Biochemist: The target is L-rhamnose mutarotase from Acidobacteriota: MPRYAFKLRIKPEAVEEYEIEHKRVWPELLAKLKSVGISDYSIFRRGQDLTLVLRVDDFDRAWDELDRDPVNQKWQQFMGRLFEPVPDQHNGERFAMLQEVFYLE

The starting minibinder is: GLEEFNEAIENSKELFEEDPELFFELMEEIKERILEMAKTPEGVAEIAENADDQLAFLFVRVIRANPGLELSEKSKEFVRELKNRVRGMEAF

The predicted pose of the binder on its target:
Amino acid sequence: MPRYAFKLRIKPEAVEEYEIEHKRVWPELLAKLKSVGISDYSIFRRGQDLTLVLRVDDFDRAWDELDRDPVNQKWQQFMGRLFEPVPDQHNGERFAMLQEVFYLE
Amino acid sequence: GLEEFNEAIENSKELFEEDPELFFELMEEIKERILEMAKTPEGVAEIAENADDQLAFLFVRVIRANPGLELSEKSKEFVRELKNRVRGMEAF
């Protein structure tokens, strides 16, 4: 199962709220993330910068399903206000994807 | 108009905290309106010209949720620009 890593950036004033909400992520959202095949999902933060790592067989299909999912749509609407653009994300790129350069099982 | 939608989204944290069901009902009404606007190039252009970042992000999510929506080449150009404008705003 492939791994993916990408970056997000939260607004400086939103760090506390972001951490609070990630201690109580909606159970229905967790179930949906698992249902589209996501596993081993971690989010790491340093200041405003987030690095997300996860496993999924088909990243694009998973996100197509999430885009149409009512629970994820509500989460995006509620939480999306905490985020700002990632400065080095390329035009046409949905996520600021990281290249895996080393892995040890 | 779009100014009212921009303002409603800007104030939506307080609404969600007080009445989350009403918050989601309001967001659904805005989504339905902008989906209808997206059916013409003029509607898409108005969104591109007048939407603040949060409304532009909602519009991009509406487009992604409706892959069967037929867009003119001009509308596709606006959508591409809006996607670039709101890149990195996905919540996780």

Structural biologist: Every structure and binding outcome here is predicted rather than measured.

Biochemist: The first mutant puts tyrosine in place of binder Phe23, which rests against target Gln77, and valine in place of Leu58, which grazes it. Would that hurt binding?

Structural biologist: No, the predicted effect is negligible, so the starting design stays. Both new residues only brush target Gln77, and the tyrosine also skims Phe78.

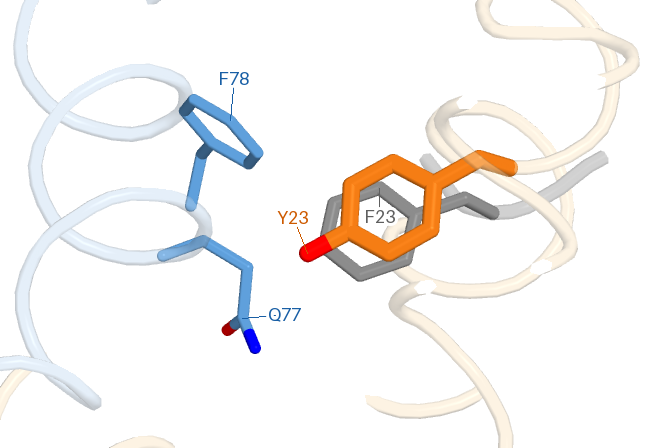
Tyrosine (orange) in place of Phe23 (gray), with target Gln77 and Phe78 (blue). Here and below, any dashes link polar atoms that lie close in one sampled model; only those that persist from model to model count as bonds in the text.

Biochemist: Next come aspartate in place of Lys31, which hydrogen-bonds to target Gln73, and tryptophan in place of Arg87, which bonds to target Gln89's backbone. Is that a weaker binder?

Structural biologist: Predicted stronger, in fact, so it becomes the running best. Asp31 hydrogen-bonds to target Gln77. Trp87 lies against target Asp88, Gln89, His90, Phe95 and Ala96, and bonds to the backbones of Val86, Glu93 and Arg94. Its broad ring probably suits that loop, though either edit could contribute.

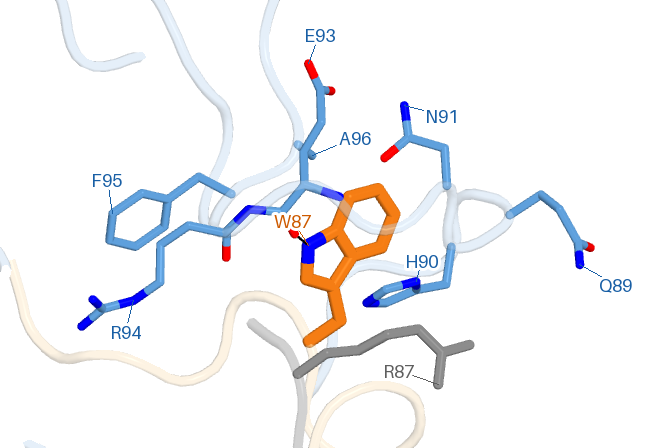
Tryptophan in place of Arg87, with target Gln89, His90 and Phe95.

Biochemist: Binder Ala65 grazes target Asp67, Arg68 and Gln73; binder Arg85 skims target Pro85. Could glutamate in place of Ala65 and tyrosine in place of Arg85 boost binding?

Structural biologist: No, they reduce predicted binding. Tyr85 stays marginal, while Glu65 meets target Gln73, perhaps bringing its charge too near Asp67.

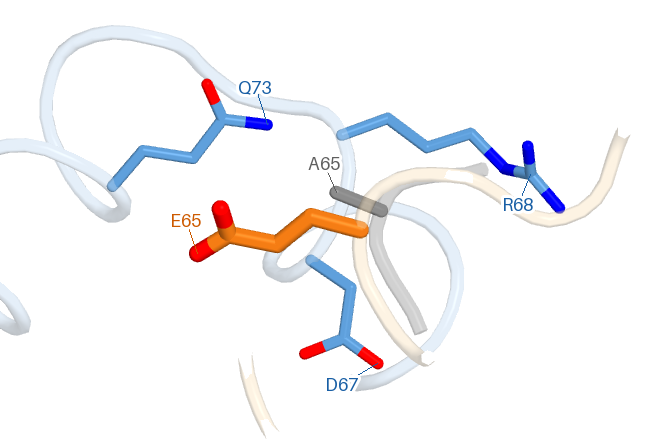
Glutamate in place of Ala65, with target Asp67, Arg68 and Gln73.

Biochemist: Is binding enhanced by arginine in place of both Asp31 and Trp87, which hold target Gln77 and that loop?

Structural biologist: No, it's predicted to diminish. Arg31 hardly reaches target Gln73, and Arg87 makes only a bond to target Gln89's backbone. Losing the ring's coverage probably matters.

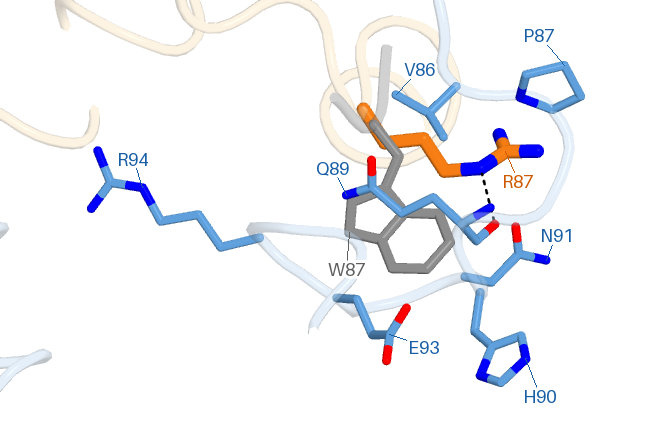
Arginine in place of Trp87, with target Val86, Gln89 and His90.

Biochemist: Binder Phe16 touches target Phe78; binder Phe92 contacts target Tyr18, Leu33, Tyr41 and Trp63. Would tyrosine in place of Phe16 and leucine in place of Phe92 hurt?

Structural biologist: No, they're predicted to help, and both join the running best. Tyr16 keeps its partner. Leu92 nestles among target Phe6, Leu8, Leu52, Trp63 and Phe95, its backbone bonding to Tyr18 and His22. Leucine may fit this greasy pocket more readily, although phenylalanine makes those contacts in the starting design.

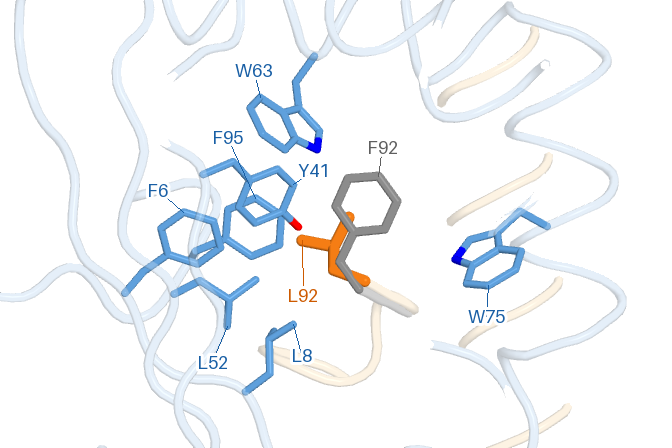
Leucine in place of Phe92, with target Phe6, Leu8, Leu52 and Trp63.

Biochemist: Take leucine in place of Ile9, which lacks steady contacts, arginine for loop-binding Trp87, isoleucine for pocket-filling Leu92, and methionine for Glu90, which hydrogen-bonds to target Trp63 and salt-bridges Arg94. Is this weaker?

Structural biologist: Yes, far weaker in the prediction. Met90 loses both polar links, Ile92 touches only target Tyr41, and Arg87 covers less loop. Any of these losses could contribute.

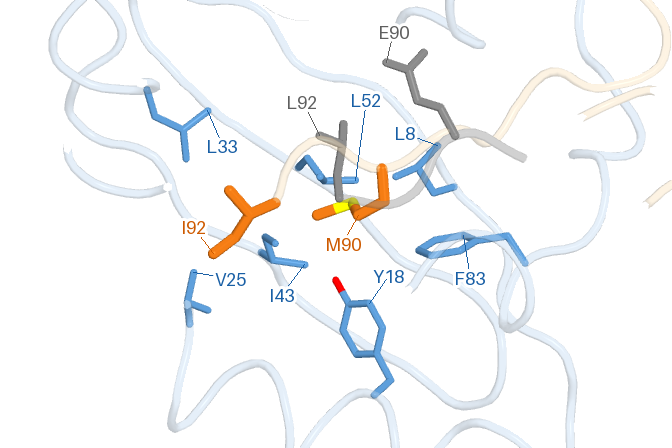
Isoleucine for Leu92 and methionine for Glu90, with target Leu8, Tyr18 and Phe83.

Biochemist: Could tyrosine in place of Gln54, which leans on target Arg81, plus arginine for loop-binding Trp87, boost binding?

Structural biologist: No, predicted binding drops. Tyr54 adds contacts with target Gly80 and Gln77's backbone. Arg87 hydrogen-bonds to the target loop but leaves Phe95 and Ala96, suggesting that polar links cannot replace the ring's packing.

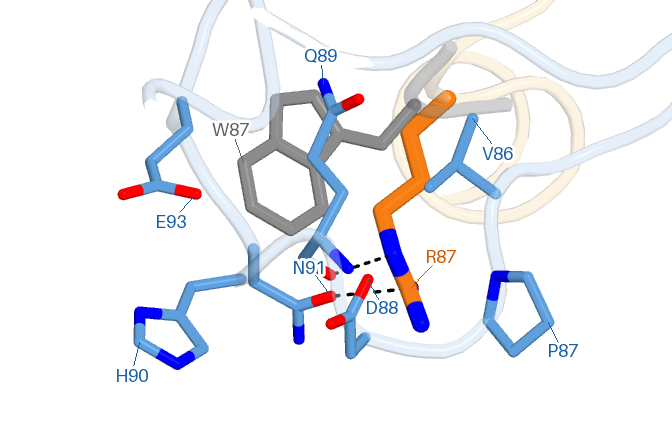
Arginine in place of Trp87, with target Val86, Gln89 and Asn91.

Biochemist: Consider aspartate in place of Ala65 and valine for Gly88, both lightly engaged, threonine for loop-binding Trp87, and histidine for Asn84, which hydrogen-bonds to target His90. Is binding enhanced?

Structural biologist: No, greatly diminished in the model, and the binder shifts. Asp65 bonds to target Gln77 and Thr87 meets target Pro85, while His84 and Val88 have no stable partners. Releasing the loop is a plausible cause.

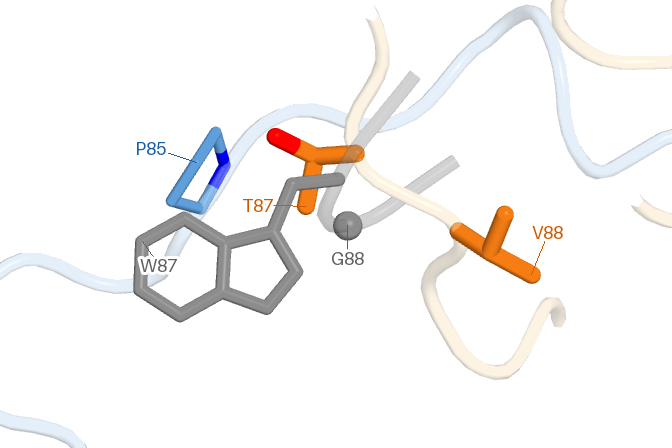
Threonine for Trp87 and valine for Gly88, with target Pro85 and the old binder overlaid on the new pose.

Biochemist: Binder Tyr16 and Phe23 both touch target Phe78, the latter also Gln77. Would arginine in place of Tyr16 and tyrosine in place of Phe23 hurt?

Structural biologist: No real effect is predicted, so the running best stands. Arg16 keeps target Phe78 and salt-bridges Glu17; Tyr23 bonds to target Arg81 and Gln77's backbone. Repulsion between Arg16 and target Arg81 may offset those gains.

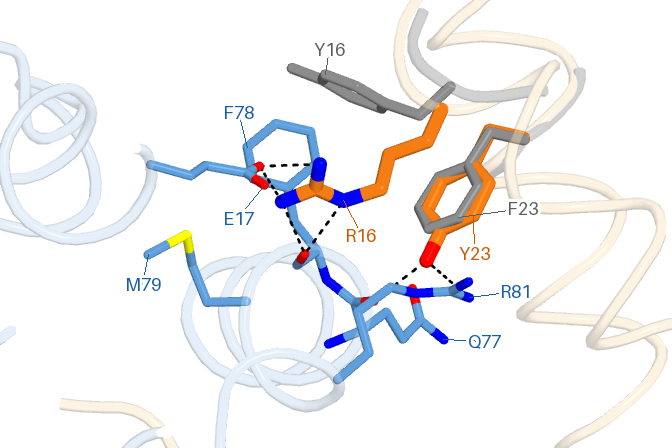
Arginine for Tyr16 and tyrosine for Phe23, with target Glu17, Phe78 and Arg81.

Biochemist: Binder Phe24 sits against target Trp26, Lys74 and Phe78. Does isoleucine there weaken binding, alongside phenylalanine in place of Tyr16 on the same patch, arginine for loop-binding Trp87 and isoleucine for pocket-filling Leu92?

Structural biologist: Yes, it's predicted to be far weaker. No reliable bound arrangement emerges, so I can only suspect the cost of disturbing patch, loop and pocket together.

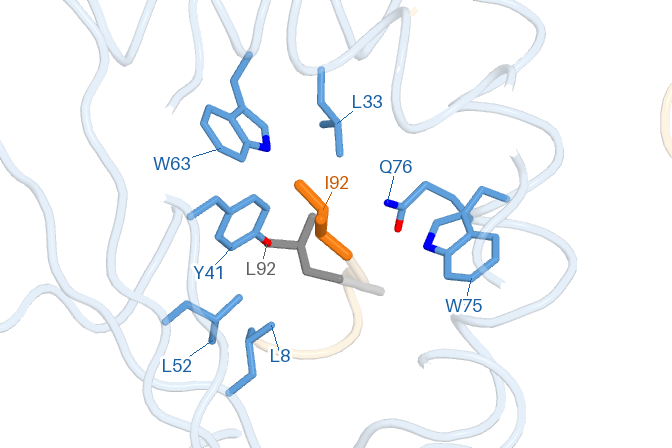
Isoleucine in place of Leu92, with target Leu8, Leu52 and Trp63.

Biochemist: Take threonine in place of Tyr16 and leucine for Phe23, both on target Phe78; lysine for Arg61, on target Gln76; and methionine for Arg64, on target Asp67 and Arg94. Could they boost binding?

Structural biologist: No, predicted binding falls sharply. Lys61 salt-bridges target Asp67, which Met64 also touches. Thr16 retains target Phe78, but Leu23 scarcely reaches it and binder Phe24 loses it, so thinner aromatic packing may be responsible.

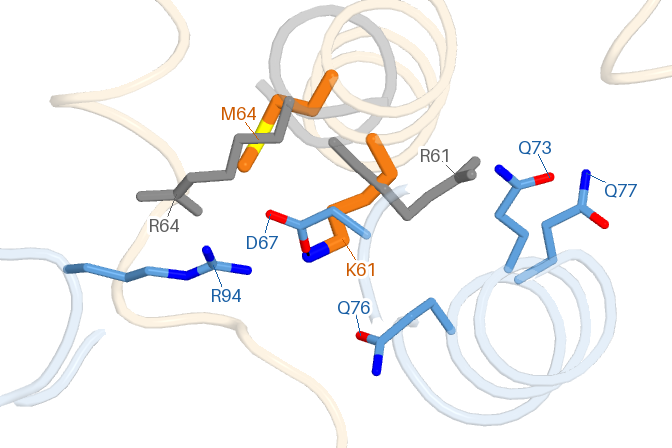
Lysine for Arg61 and methionine for Arg64, with target Asp67, Gln76 and Arg94.

Biochemist: This mutant has aspartate in place of unengaged Ile9, tryptophan for Phe24 on the aromatic patch, glutamine for Asn84 on target His90, and methionine for binder Val86, which grazes target Pro85. Is binding enhanced?

Structural biologist: No, it's predicted to be much diminished, with no trustworthy placement to explain why. Tryptophan might crowd the patch, or aspartate destabilize the binder's first helix.

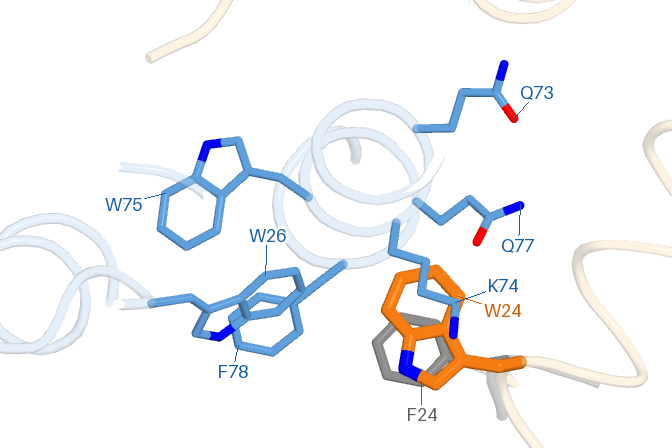
Tryptophan in place of Phe24, overlaid on the earlier pose, with target Trp26, Lys74 and Phe78.

Biochemist: Binder Ala91 touches target Gln76, Met79 and Phe83. Would glycine there hurt, together with aspartate in place of Asn84, the partner of target His90?

Structural biologist: Yes, it's predicted to hurt badly, and the binder's position becomes uncertain. Glycine removes a methyl group and may loosen the tail, but the new charge could also matter.

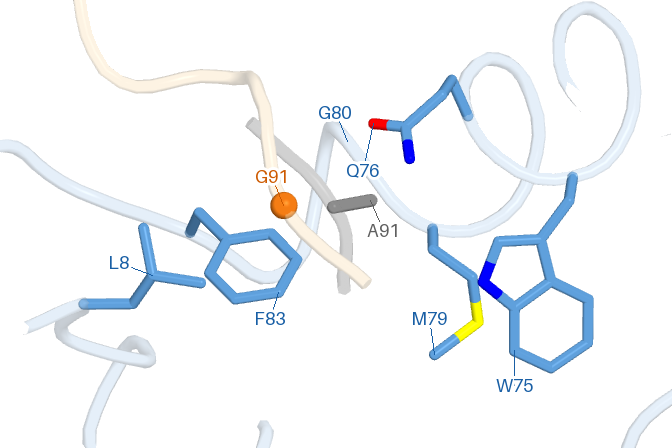
Glycine in place of Ala91, with target Gln76, Met79 and Phe83.

Biochemist: Is the binder weaker with tryptophan in place of unengaged Ile9 and serine in place of Gln54, which lies against target Arg81?

Structural biologist: Yes, much weaker by prediction. Without a dependable model of the complex, contacts cannot explain it.

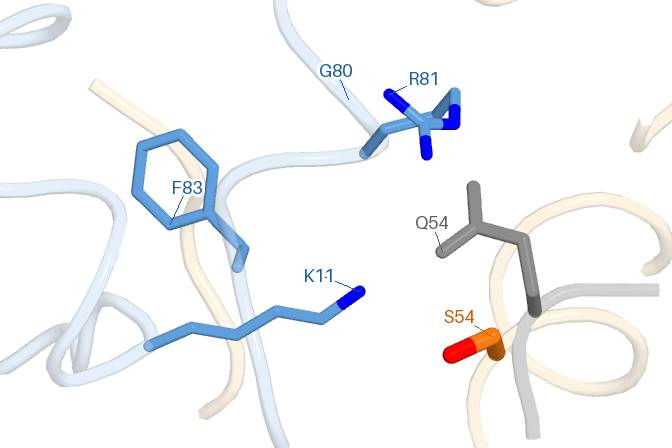
Serine in place of Gln54, overlaid on the earlier pose, with target Arg81 and Phe83.

Biochemist: Could binding be boosted by arginine in place of Lys13, which salt-bridges target Glu17, tyrosine for Phe23 on target Gln77 and Phe78, leucine for loop-binding Trp87, and phenylalanine for lightly engaged Gly88?

Structural biologist: No, a large reduction is expected. Arg13 sits against like-charged target Arg81, Tyr23 keeps target Phe78, and Phe88 meets target Phe83, Glu84 and Pro85. Leu87 reaches only target Gly92, again suggesting a lost grip on the loop.

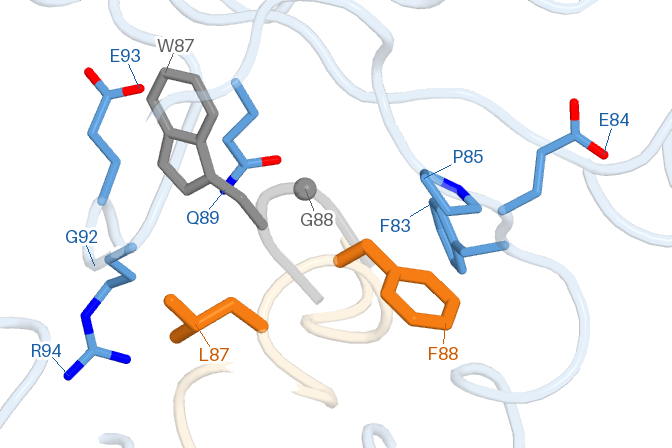
Leucine for Trp87 and phenylalanine for Gly88, with target Phe83, Pro85 and Gly92.

Biochemist: Is binding enhanced by tyrosine in place of Lys83, which skims target His90, and serine for Ala91, against target Gln76, Met79 and Phe83?

Structural biologist: No, modelled binding is greatly diminished. Tyr83 remains peripheral and Ser91 keeps most contacts, but binder Glu90 loses its bond to target Trp63, and Leu92 leaves target Phe6. A hydroxyl in that nonpolar niche may unsettle the tail.

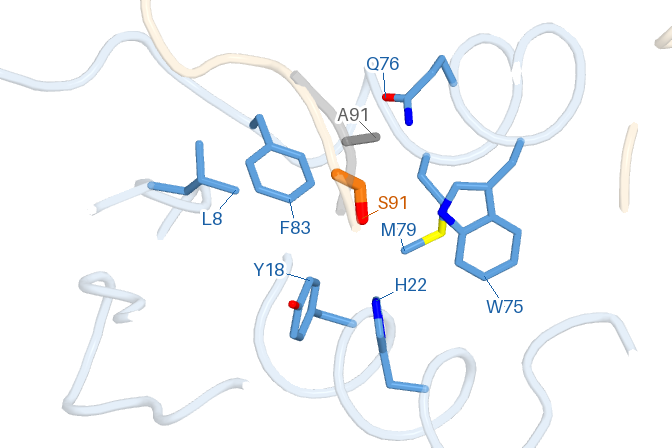
Serine in place of Ala91, with target Gln76, Met79 and Phe83.

Biochemist: Would aspartate in place of Ala65, near target Asp67, and serine in place of Lys83, near target His90, hurt?

Structural biologist: Yes, it's predicted to hurt a great deal. Ser83 has no lasting contact. Asp65 engages target Gln73 and Gln77, while binder Tyr16 and Phe24 leave target Phe78. An acid here may disturb the neighboring packing.

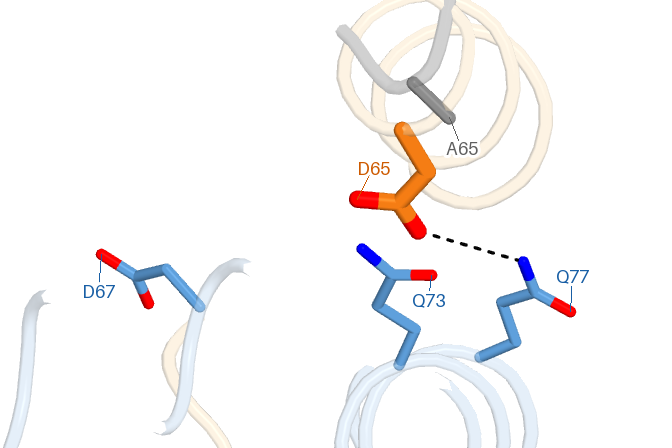
Aspartate for Ala65, with target Asp67, Gln73 and Gln77 and the old binder overlaid on the new pose.

Biochemist: Take threonine in place of Arg61, which rests on target Gln76, and, at positions without steady contacts, leucine for Ile34, asparagine for Asp52 and isoleucine for Val60. Is that weaker?

Structural biologist: Not weaker; it's predicted stronger and becomes the running best. Thr61 only brushes target Gln76, and binder Phe57 now settles against that residue. The contacts explain little; better packing within the binder is possible.

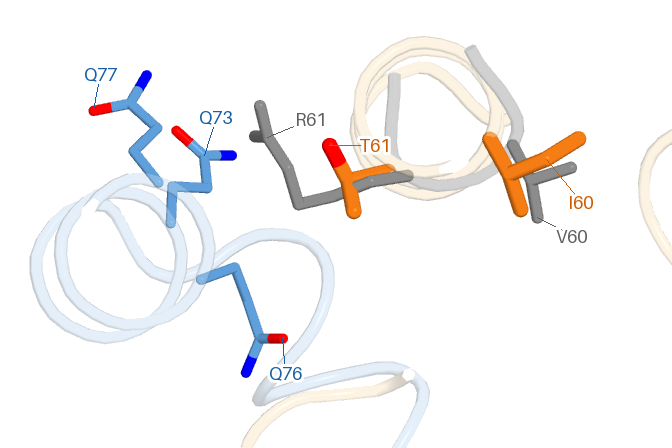
Threonine for Arg61 and isoleucine for Val60, with target Gln73, Gln76 and Gln77.

Biochemist: Which design is best overall?

Structural biologist: That one, predicted to bind far better than the start, with a confidently modelled interface. It carries Tyr16, Asp31, Leu34, Asn52, Ile60, Thr61, Trp87 and Leu92: GLEEFNEAIENSKELYEEDPELFFELMEEIDERLLEMAKTPEGVAEIAENANDQLAFLFITVIRANPGLELSEKSKEFVRELKNRVWGMEAL

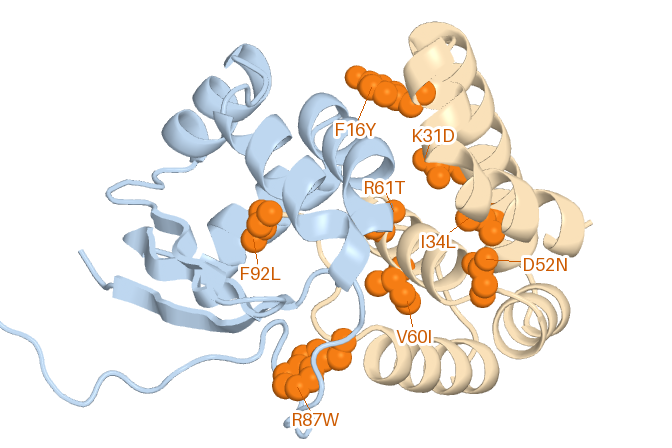
The final complex, with the target pale blue, the binder pale orange and changed side chains as orange spheres.

Biochemist: What does this target want from a binder?

Structural biologist: The predictions favor a closely fitted binder tail: tryptophan at 87 across the target loop, glutamate at 90 for target Trp63 and Arg94, small nonpolar alanine at 91, and leucine at 92 in the hydrophobic pocket. They also favor aromatics at 16, 23 and 24 around target Phe78, with Asp31, Gln54 and Asn84 supplying the binder's hydrogen bonds.

They disfavor mutants that replace Trp87, put an acid at 65, enlarge Gly88, or carry glycine or serine at 91 or isoleucine at 92. Because the edits come in groups, each single-position preference remains an inference.